Side-chain changes in a minibinder against a Bacteroidales TIR domain protein

The target is a TIR domain-containing protein from Bacteroidales, and the sequence used may cover just one domain. The site is a largely helical surface of aromatic and aliphatic side chains, with several charged residues among them.

Target sequence: MALNRFYLTENSIAQRSGLCIFISHQKRDSDTAKKIADYFITSGIDVYFDEYDTKIDRTKPYSVVSAIKTGIRNSTHMLCLLSQNALDSKWIPWEVGYGYDRTTVVGLTLKEISQSVLPEYLQIVPILRGTKSLNNFISNVLKRDESTLINERKLFSAYQSQHPLDSVLNWQL

The starting design is a helical minibinder of 72 residues: DDDDDDVRDLARSMLRFLEFLLANAGNRRQQRSIYRAFREQMEDFFDDFDDDDDDDFFKELDKIFERFIKRQ

Predicted structure:
Amino acid sequence: MALNRFYLTENSIAQRSGLCIFISHQKRDSDTAKKIADYFITSGIDVYFDEYDTKIDRTKPYSVVSAIKTGIRNSTHMLCLLSQNALDSKWIPWEVGYGYDRTTVVGLTLKEISQSVLPEYLQIVPILRGTKSLNNFISNVLKRDESTLINERKLFSAYQSQHPLDSVLNWQL
Amino acid sequence: DDDDDDVRDLARSMLRFLEFLLANAGNRRQQRSIYRAFREQMEDFFDDFDDDDDDDFFKELDKIFERFIKRQ
Repeated sequence: MALNRFYLTENSIAQRSGLCIFISHQKRDSDTAKKIADYFITSGIDVYFDEYDTKIDRTKPYSVVSAIKTGIRNSTHMLCLLSQNALDSKWIPWEVGYGYDRTTVVGLTLKEISQSVLPEYLQIVPILRGTKSLNNFISNVLKRDESTLINERKLFSAYQSQHPLDSVLNWQL
Repeated sequence: DDDDDDVRDLARSMLRFLEFLLANAGNRRQQRSIYRAFREQMEDFFDDFDDDDDDDFFKELDKIFERFIKRQ
């Protein structure tokens, strides 16, 4: 059963293998990030996600660096949540620049974010734009057919009219 | 262990990232646009630090960009 590895002890984390998504997000995006974390967990993918923003003091750059290093060390992929809050922060180029050669980095744009406002240096990062691209990503990293995951109730169709991520992600992108 | 090691890791990572971005740009115009946007972001970032190493960082950043420009 998939879980959030953030709440495990270091010994328990070290004994756990397999896919783990580090969700990098701004404090103001915690509710949205939790919905996305729950979607990964339902699909069978562990997350590394500080639900209560207990580690990162954004006024202390070294705290942010340490949190990013720890998240990358404890995961297989880094998902950069691209909200307006994230784009207003100074940290996206650092997160991507630190992560791109240490882990698999992907971005996920929220509903309000147009592709045209993304900084040019994000062009080389795979960007998930909505529920369809998120499902494709999950299918690819699990190496399992999307239809099989939907039949097992581990994934929701990007074409259904009531999707659990409708409030935060673009439909069918 | 200490804050100086973290700053050096950050600086090295950013220099490698710029080099990667410039190597993967499709043309000179895109290389210049990437460099300008990247440099502005790094200046904004280092404004929040009181760190003596930022002058050396920007010198290295400029050397990387000039290397790509001079290959024409």

All structures and binding outcomes here are computed, and none has been checked by experiment. Each mutant is built on and compared with the template, meaning the best design so far. Changed residues always belong to the binder.

The first change, F20->Q, replaces a helix 1 phenylalanine that rests against target Y100 and I124. The mutant is predicted to bind far worse and is set aside. It has no reliable modelled position on the target, so its contacts cannot be read. A polar amide is probably a poor substitute for a ring covering these largely nonpolar side chains.

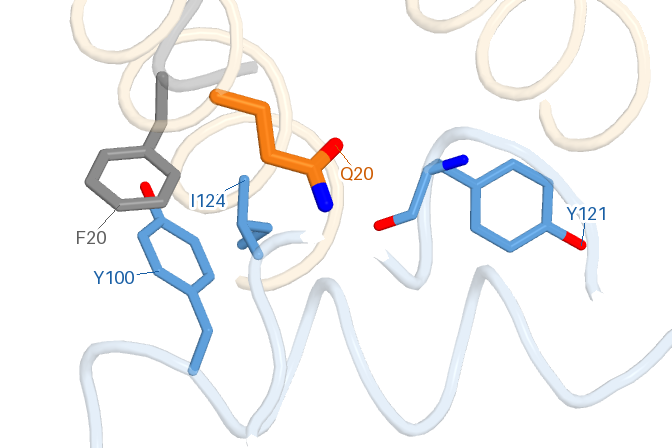
F20->Q laid onto the template's pose near target Y100, Y121 and I124, with the old side chain gray, the new one orange and target residues blue. Only one of the repeated predictions is pictured each time, with dashes for its possible hydrogen bonds; a bond that most other predictions lack is treated as absent in the text.

D3->P alters the start of helix 1, where the aspartate lies against target Y62. Predicted binding is about the same, and the template stays. Proline also meets Y62, which suggests that this contact does not need a negative charge.

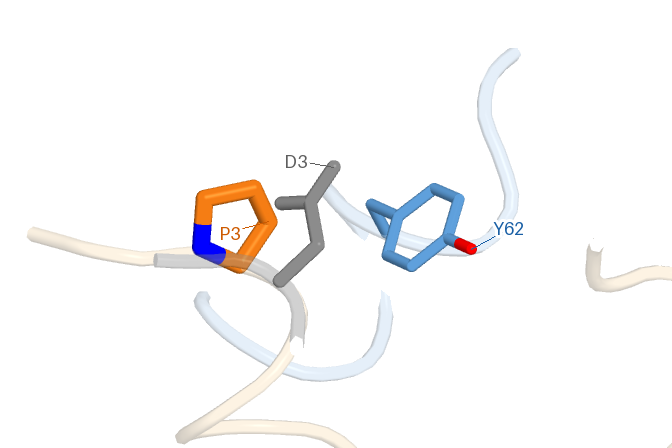
D3->P beside target Y62.

The next mutant pairs D3->E, again beside target Y62, with Q41->L in helix 2, where glutamine touches target P93 and Y121. The modelled interaction gets much stronger, and both changes enter the template. E3 keeps Y62, while L41 keeps only P93. Binder D4 gains a hydrogen bond to target Y62, and binder I34 and F45 reach target E120 and V65, respectively, although binder M14 loses target G97 and M42 loses P93. Leucine may suit the nonpolar proline ring better than an amide does, but neither change is tested alone.

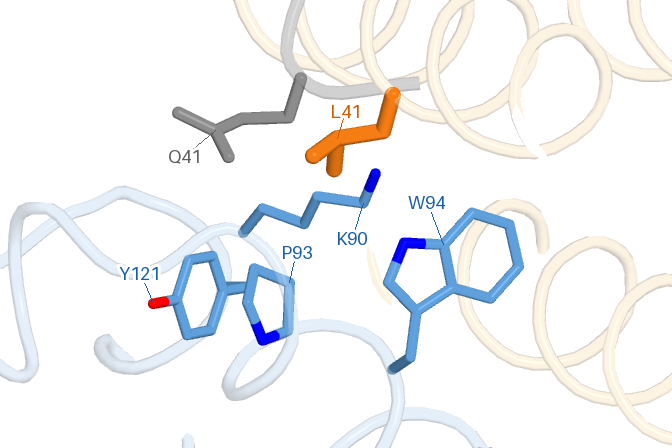
Q41->L among target K90, P93, W94 and Y121.

I34->V shortens a helix 2 residue that touches target E120, and F49->G removes a loop ring lying across target P61, Y62 and V65. This pair is predicted to bind far worse and is dropped. V34 only grazes E120, G49 has no lasting contact, and the hydrogen bond from binder D4 disappears. Lost nonpolar coverage and a looser loop are plausible causes, though the share of each change is unknown.

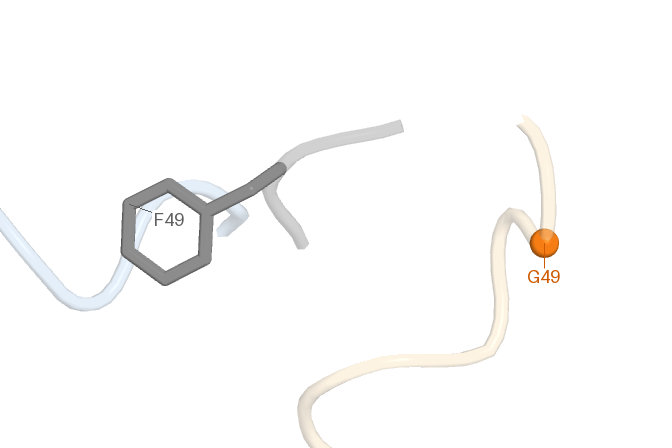
F49->G, with the old binder laid onto the new pose and no target residue near enough to draw.

In helix 2, A37->L enlarges an alanine that makes no consistent contact with the target. The mutant is predicted to bind better and becomes the template. L37 reaches target Y121, and binder L10 now touches target K69. The longer nonpolar side chain probably fills space beside the tyrosine ring that a methyl group leaves open.

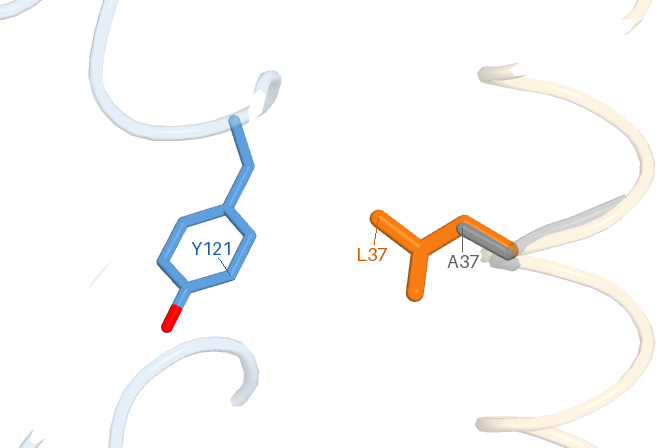
A37->L next to target Y121.

M14->L replaces a helix 1 methionine seated against target P93 and W94. The modelled interaction is essentially unchanged, so methionine stays. Leucine holds both contacts, and binder F38 settles against target Y121. Either nonpolar side chain appears adequate here.

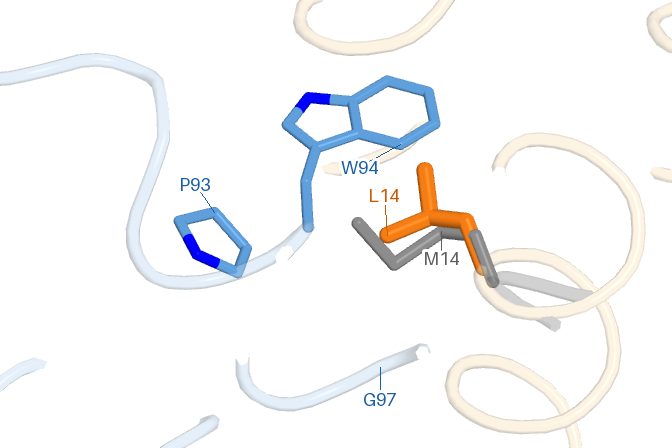
M14->L with target P93, W94 and G97.

E3->L, beside target Y62, is combined with F45->Y in helix 2, where the phenylalanine sits among target V65, W91 and W94. The modelled interaction gets weaker, and neither change is kept. L3 still touches Y62, while Y45 keeps W94 but trades V65 and W91 for target P61. On helix 1, binder D6 takes up contact with Y62 as D4 and V7 lose it. The added hydroxyl may fit this nonpolar patch poorly, although position 3 could also contribute.

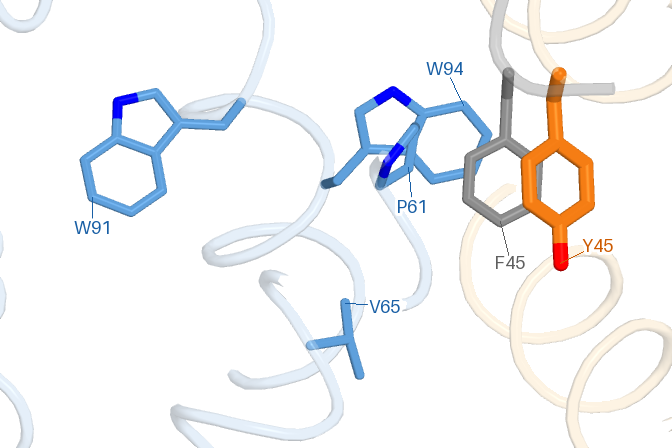
F45->Y near target P61, V65, W91 and W94.

Two helix 2 rings are exchanged in F38->I and F45->I. F38 only brushes target Y121, whereas F45 engages target V65, W91 and W94. With both isoleucines, the design is predicted to bind far worse, and the template stands. I38 has no stable partner, I45 touches target P61 and W94, and binder M14 and F49 lose W94 and V65, respectively. Smaller, branched side chains probably cannot reproduce the packing of the rings, and isoleucine is also less suited to a helix than leucine.

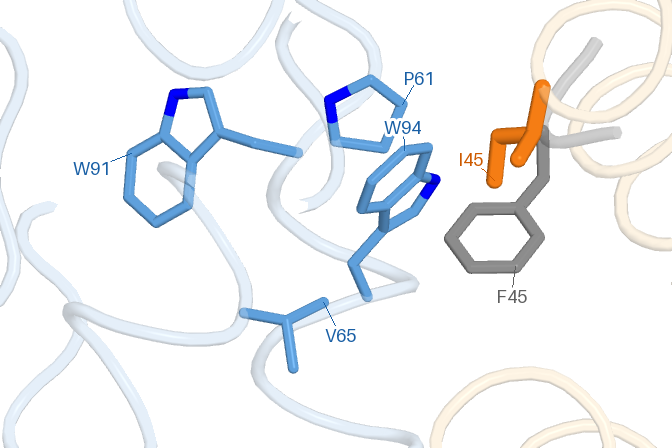
F45->I near target P61, V65, W91 and W94.

S33->T adds a methyl group to a helix 2 serine that hydrogen bonds to target E120. Predicted binding hardly moves, and serine is retained. Threonine makes no persistent contact, so the hydrogen bond seems to contribute little.

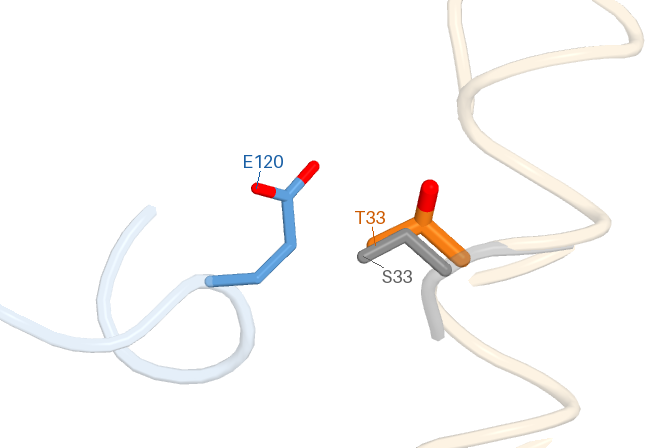
S33->T beside target E120.

F45->L, made on its own, replaces the ring that meets target V65, W91 and W94. The modelled interaction gets much weaker, and F45 stays. Leucine retains only W94. Binder D48 loses its salt bridge to target K90 and binder L10 leaves target K69, while binder D9 gains polar links to target Y98 and R102. Nonpolar character alone appears insufficient at position 45, where the broad, flat ring probably spans the patch more fully.

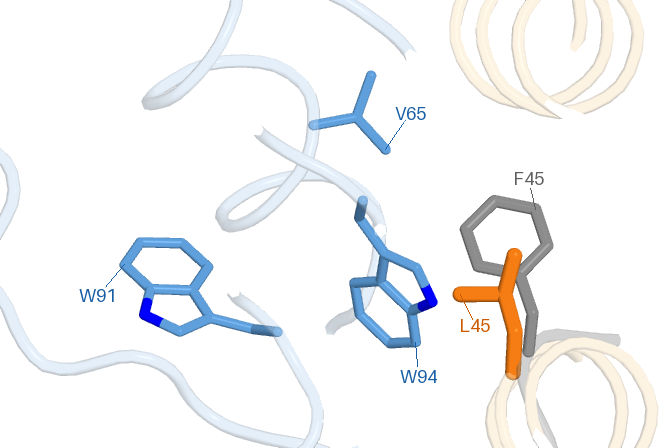
F45->L with target V65, W91 and W94.

D48->Y and D50->I remove two acidic groups. D48, in helix 2, touches target P61 and forms a salt bridge with target K90, while D50, in the following loop, only skims target Y62. The mutant is predicted to bind worse and is not carried forward. Y48 keeps P61 but cannot form the salt bridge, and I50 remains at the margin of Y62. Losing the charge pair is a likely cost, though the two changes are not separated.

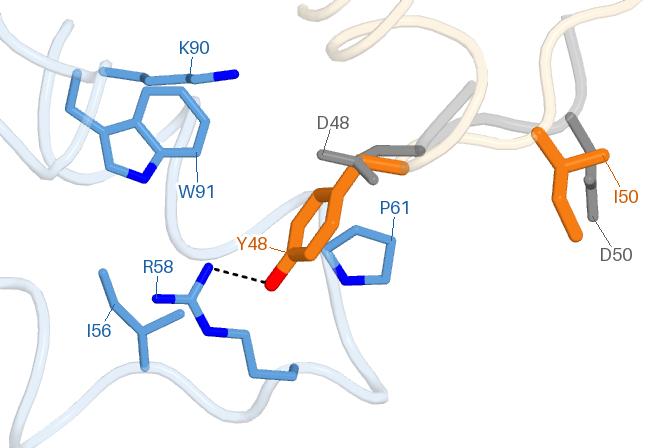
D48->Y and D50->I with target I56, R58, P61, K90 and W91.

F17->Y adds a hydroxyl to a helix 1 ring surrounded by target V96, G97, Y100, Y121 and I124. The modelled interaction gets stronger, and Y17 joins the template. It preserves all those contacts and adds a hydrogen bond to the backbone of Y121, a residue that binder F38 now also rests against. The gain probably comes from giving the hydroxyl a partner without sacrificing the fit of the ring.

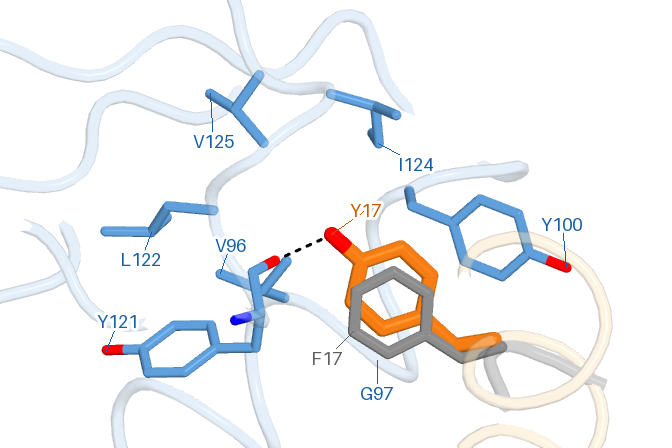
F17->Y among target V96, G97, Y100, Y121 and I124.

E3->W places a bulky ring at the contact with target Y62, and F45->V shortens the side chain facing target V65, W91 and W94. The resulting design is predicted to bind worse, leaving the template as it is. W3 stays on Y62. V45 touches both target tryptophans and K90 but misses V65, and binder D44 loses its salt bridge to K90. Every replacement of F45 gives up V65, which may help explain the losses, although the effect of W3 is not isolated.

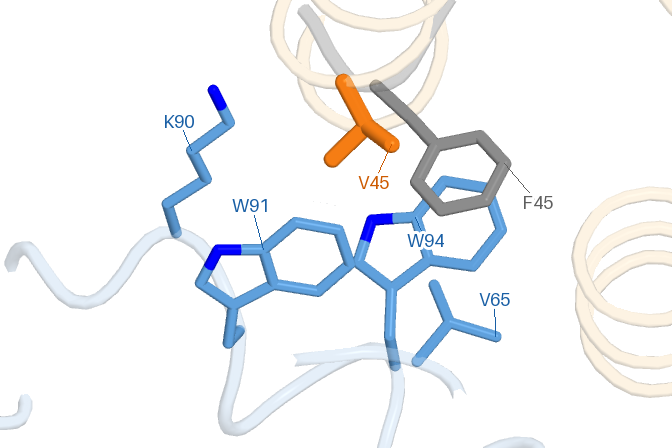
F45->V with target V65, K90, W91 and W94.

L22->M alters a helix 1 residue with no regular target contact, and Q30->D replaces a helix 2 glutamine that hydrogen bonds to target Q123. Modelled binding stays about level, and neither is adopted. Neither new residue engages the target, and binder L10, I34 and D44 each lose an interaction. The bond to Q123 therefore looks dispensable.

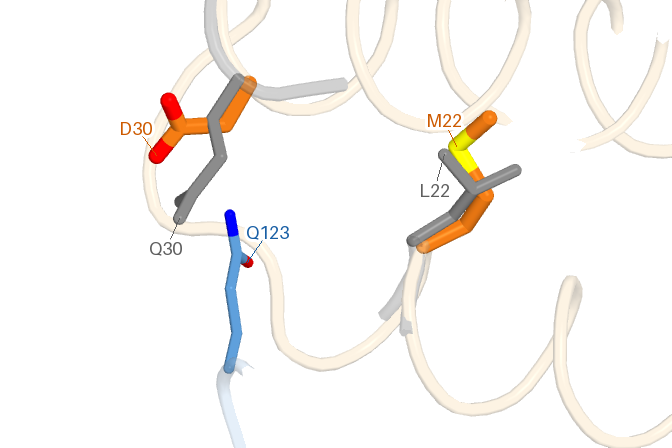
Q30->D and L22->M, with target Q123.

A23->R in helix 1 and D56->E in helix 3 both affect binder positions without a sustained target contact. The mutant is predicted to bind about as well as the template, which is kept. The new side chains also find no partner, the likely reason for the flat result, and binder I34 slips off target E120.

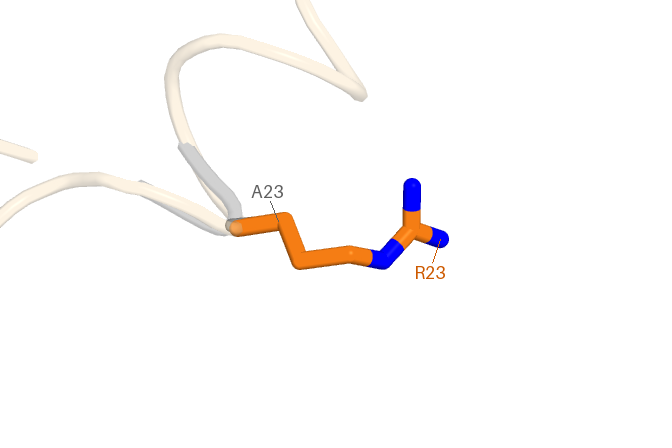
A23->R, with no target residue close enough to show.

E3->Q removes the charge next to target Y62, while L41->F enlarges the residue resting on target P93. There is little difference in predicted binding, so E3 and L41 remain. Q3 keeps Y62, and F41 extends from P93 to target W94 and Y121, while binder I34 loses target E120. The contacts do not clearly explain why the wider reach brings no gain.

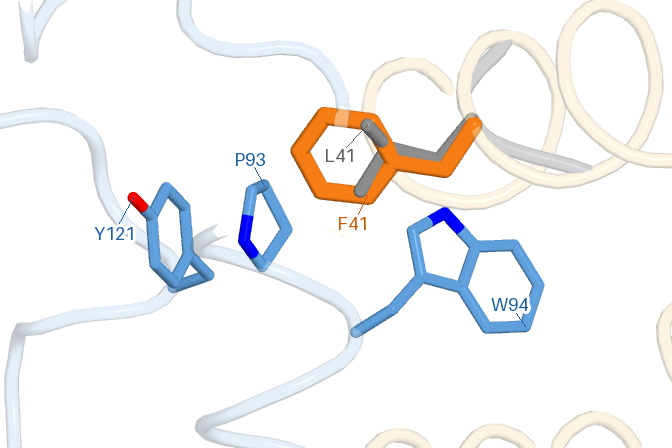
L41->F with target P93, W94 and Y121.

M42->L exchanges a helix 2 methionine that lies against target W94. The modelled interaction holds roughly steady, and the change is not taken up. Leucine touches the same tryptophan, suggesting that either side chain supplies enough nonpolar surface.

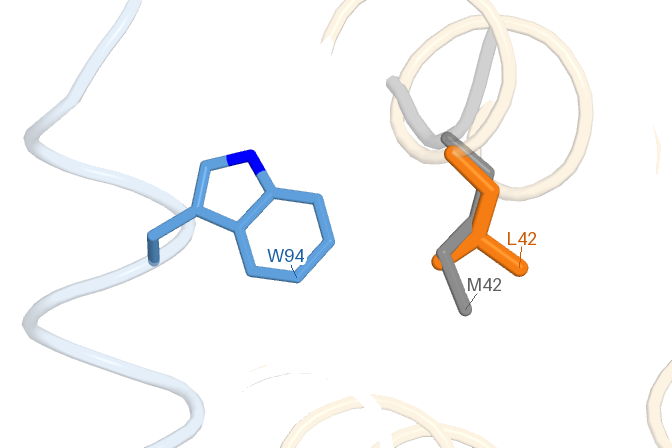
M42->L beside target W94.

F38->K puts a charged side chain in place of the helix 2 ring that contacts target Y121. This mutant is predicted to bind far worse and is discarded. Lysine makes no lasting target contact, binder F20 loses target I124, and binder Q30 loses its bond to target Q123. Since the losses extend to other positions, F38 may help hold the binder's helices in place as well as touching the target.

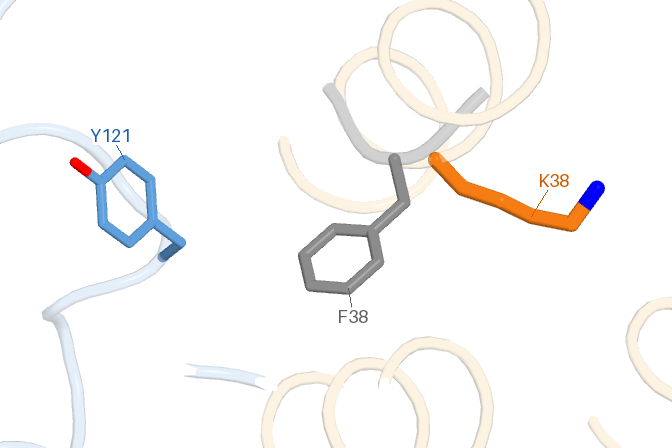
F38->K near target Y121.

The best design overall carries D3->E, F17->Y, A37->L and Q41->L. It is predicted to bind far better than the starting design, and its interface is modelled with confidence.

Final sequence: DDEDDDVRDLARSMLRYLEFLLANAGNRRQQRSIYRLFRELMEDFFDDFDDDDDDDFFKELDKIFERFIKRQ

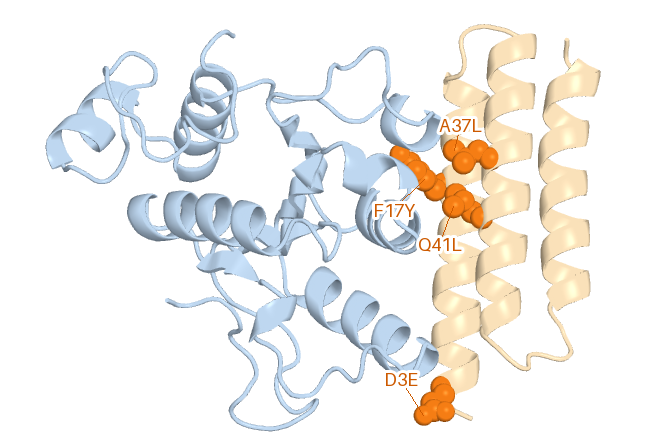
The whole final complex, with the target pale blue, the binder pale orange and the side chains that differ from the start as orange spheres.

Against this target, the predictions favor a broad nonpolar face built from binder helices 1 and 2 and anchored by aromatic rings. On one side, they favor tyrosine at position 17 to bond with the backbone of target Y121, phenylalanine at 20 over target Y100 and I124, and leucine at 37 with phenylalanine at 38 against Y121. On the other, phenylalanine at 45 spans target V65, W91 and W94, and binder F49 covers target P61, Y62 and V65, though its value is inferred from a paired change. Binder positions 14, 41 and 42 meet the target's P93 and W94 patch and accept more than one nonpolar side chain.

Around this face, the favored design keeps acidic binder residues D6 and D9 by target K69, and D44 and D48 by target K90, although only D48 is probed, and never alone. Binder positions 3, 22, 23, 30, 33 and 56 tolerate at least some substitution. The predictions argue against polar or charged replacements at 20 and 38, against smaller or hydroxyl-bearing side chains at 45 and, less certainly, against removing the charge at 48 or the ring at 49.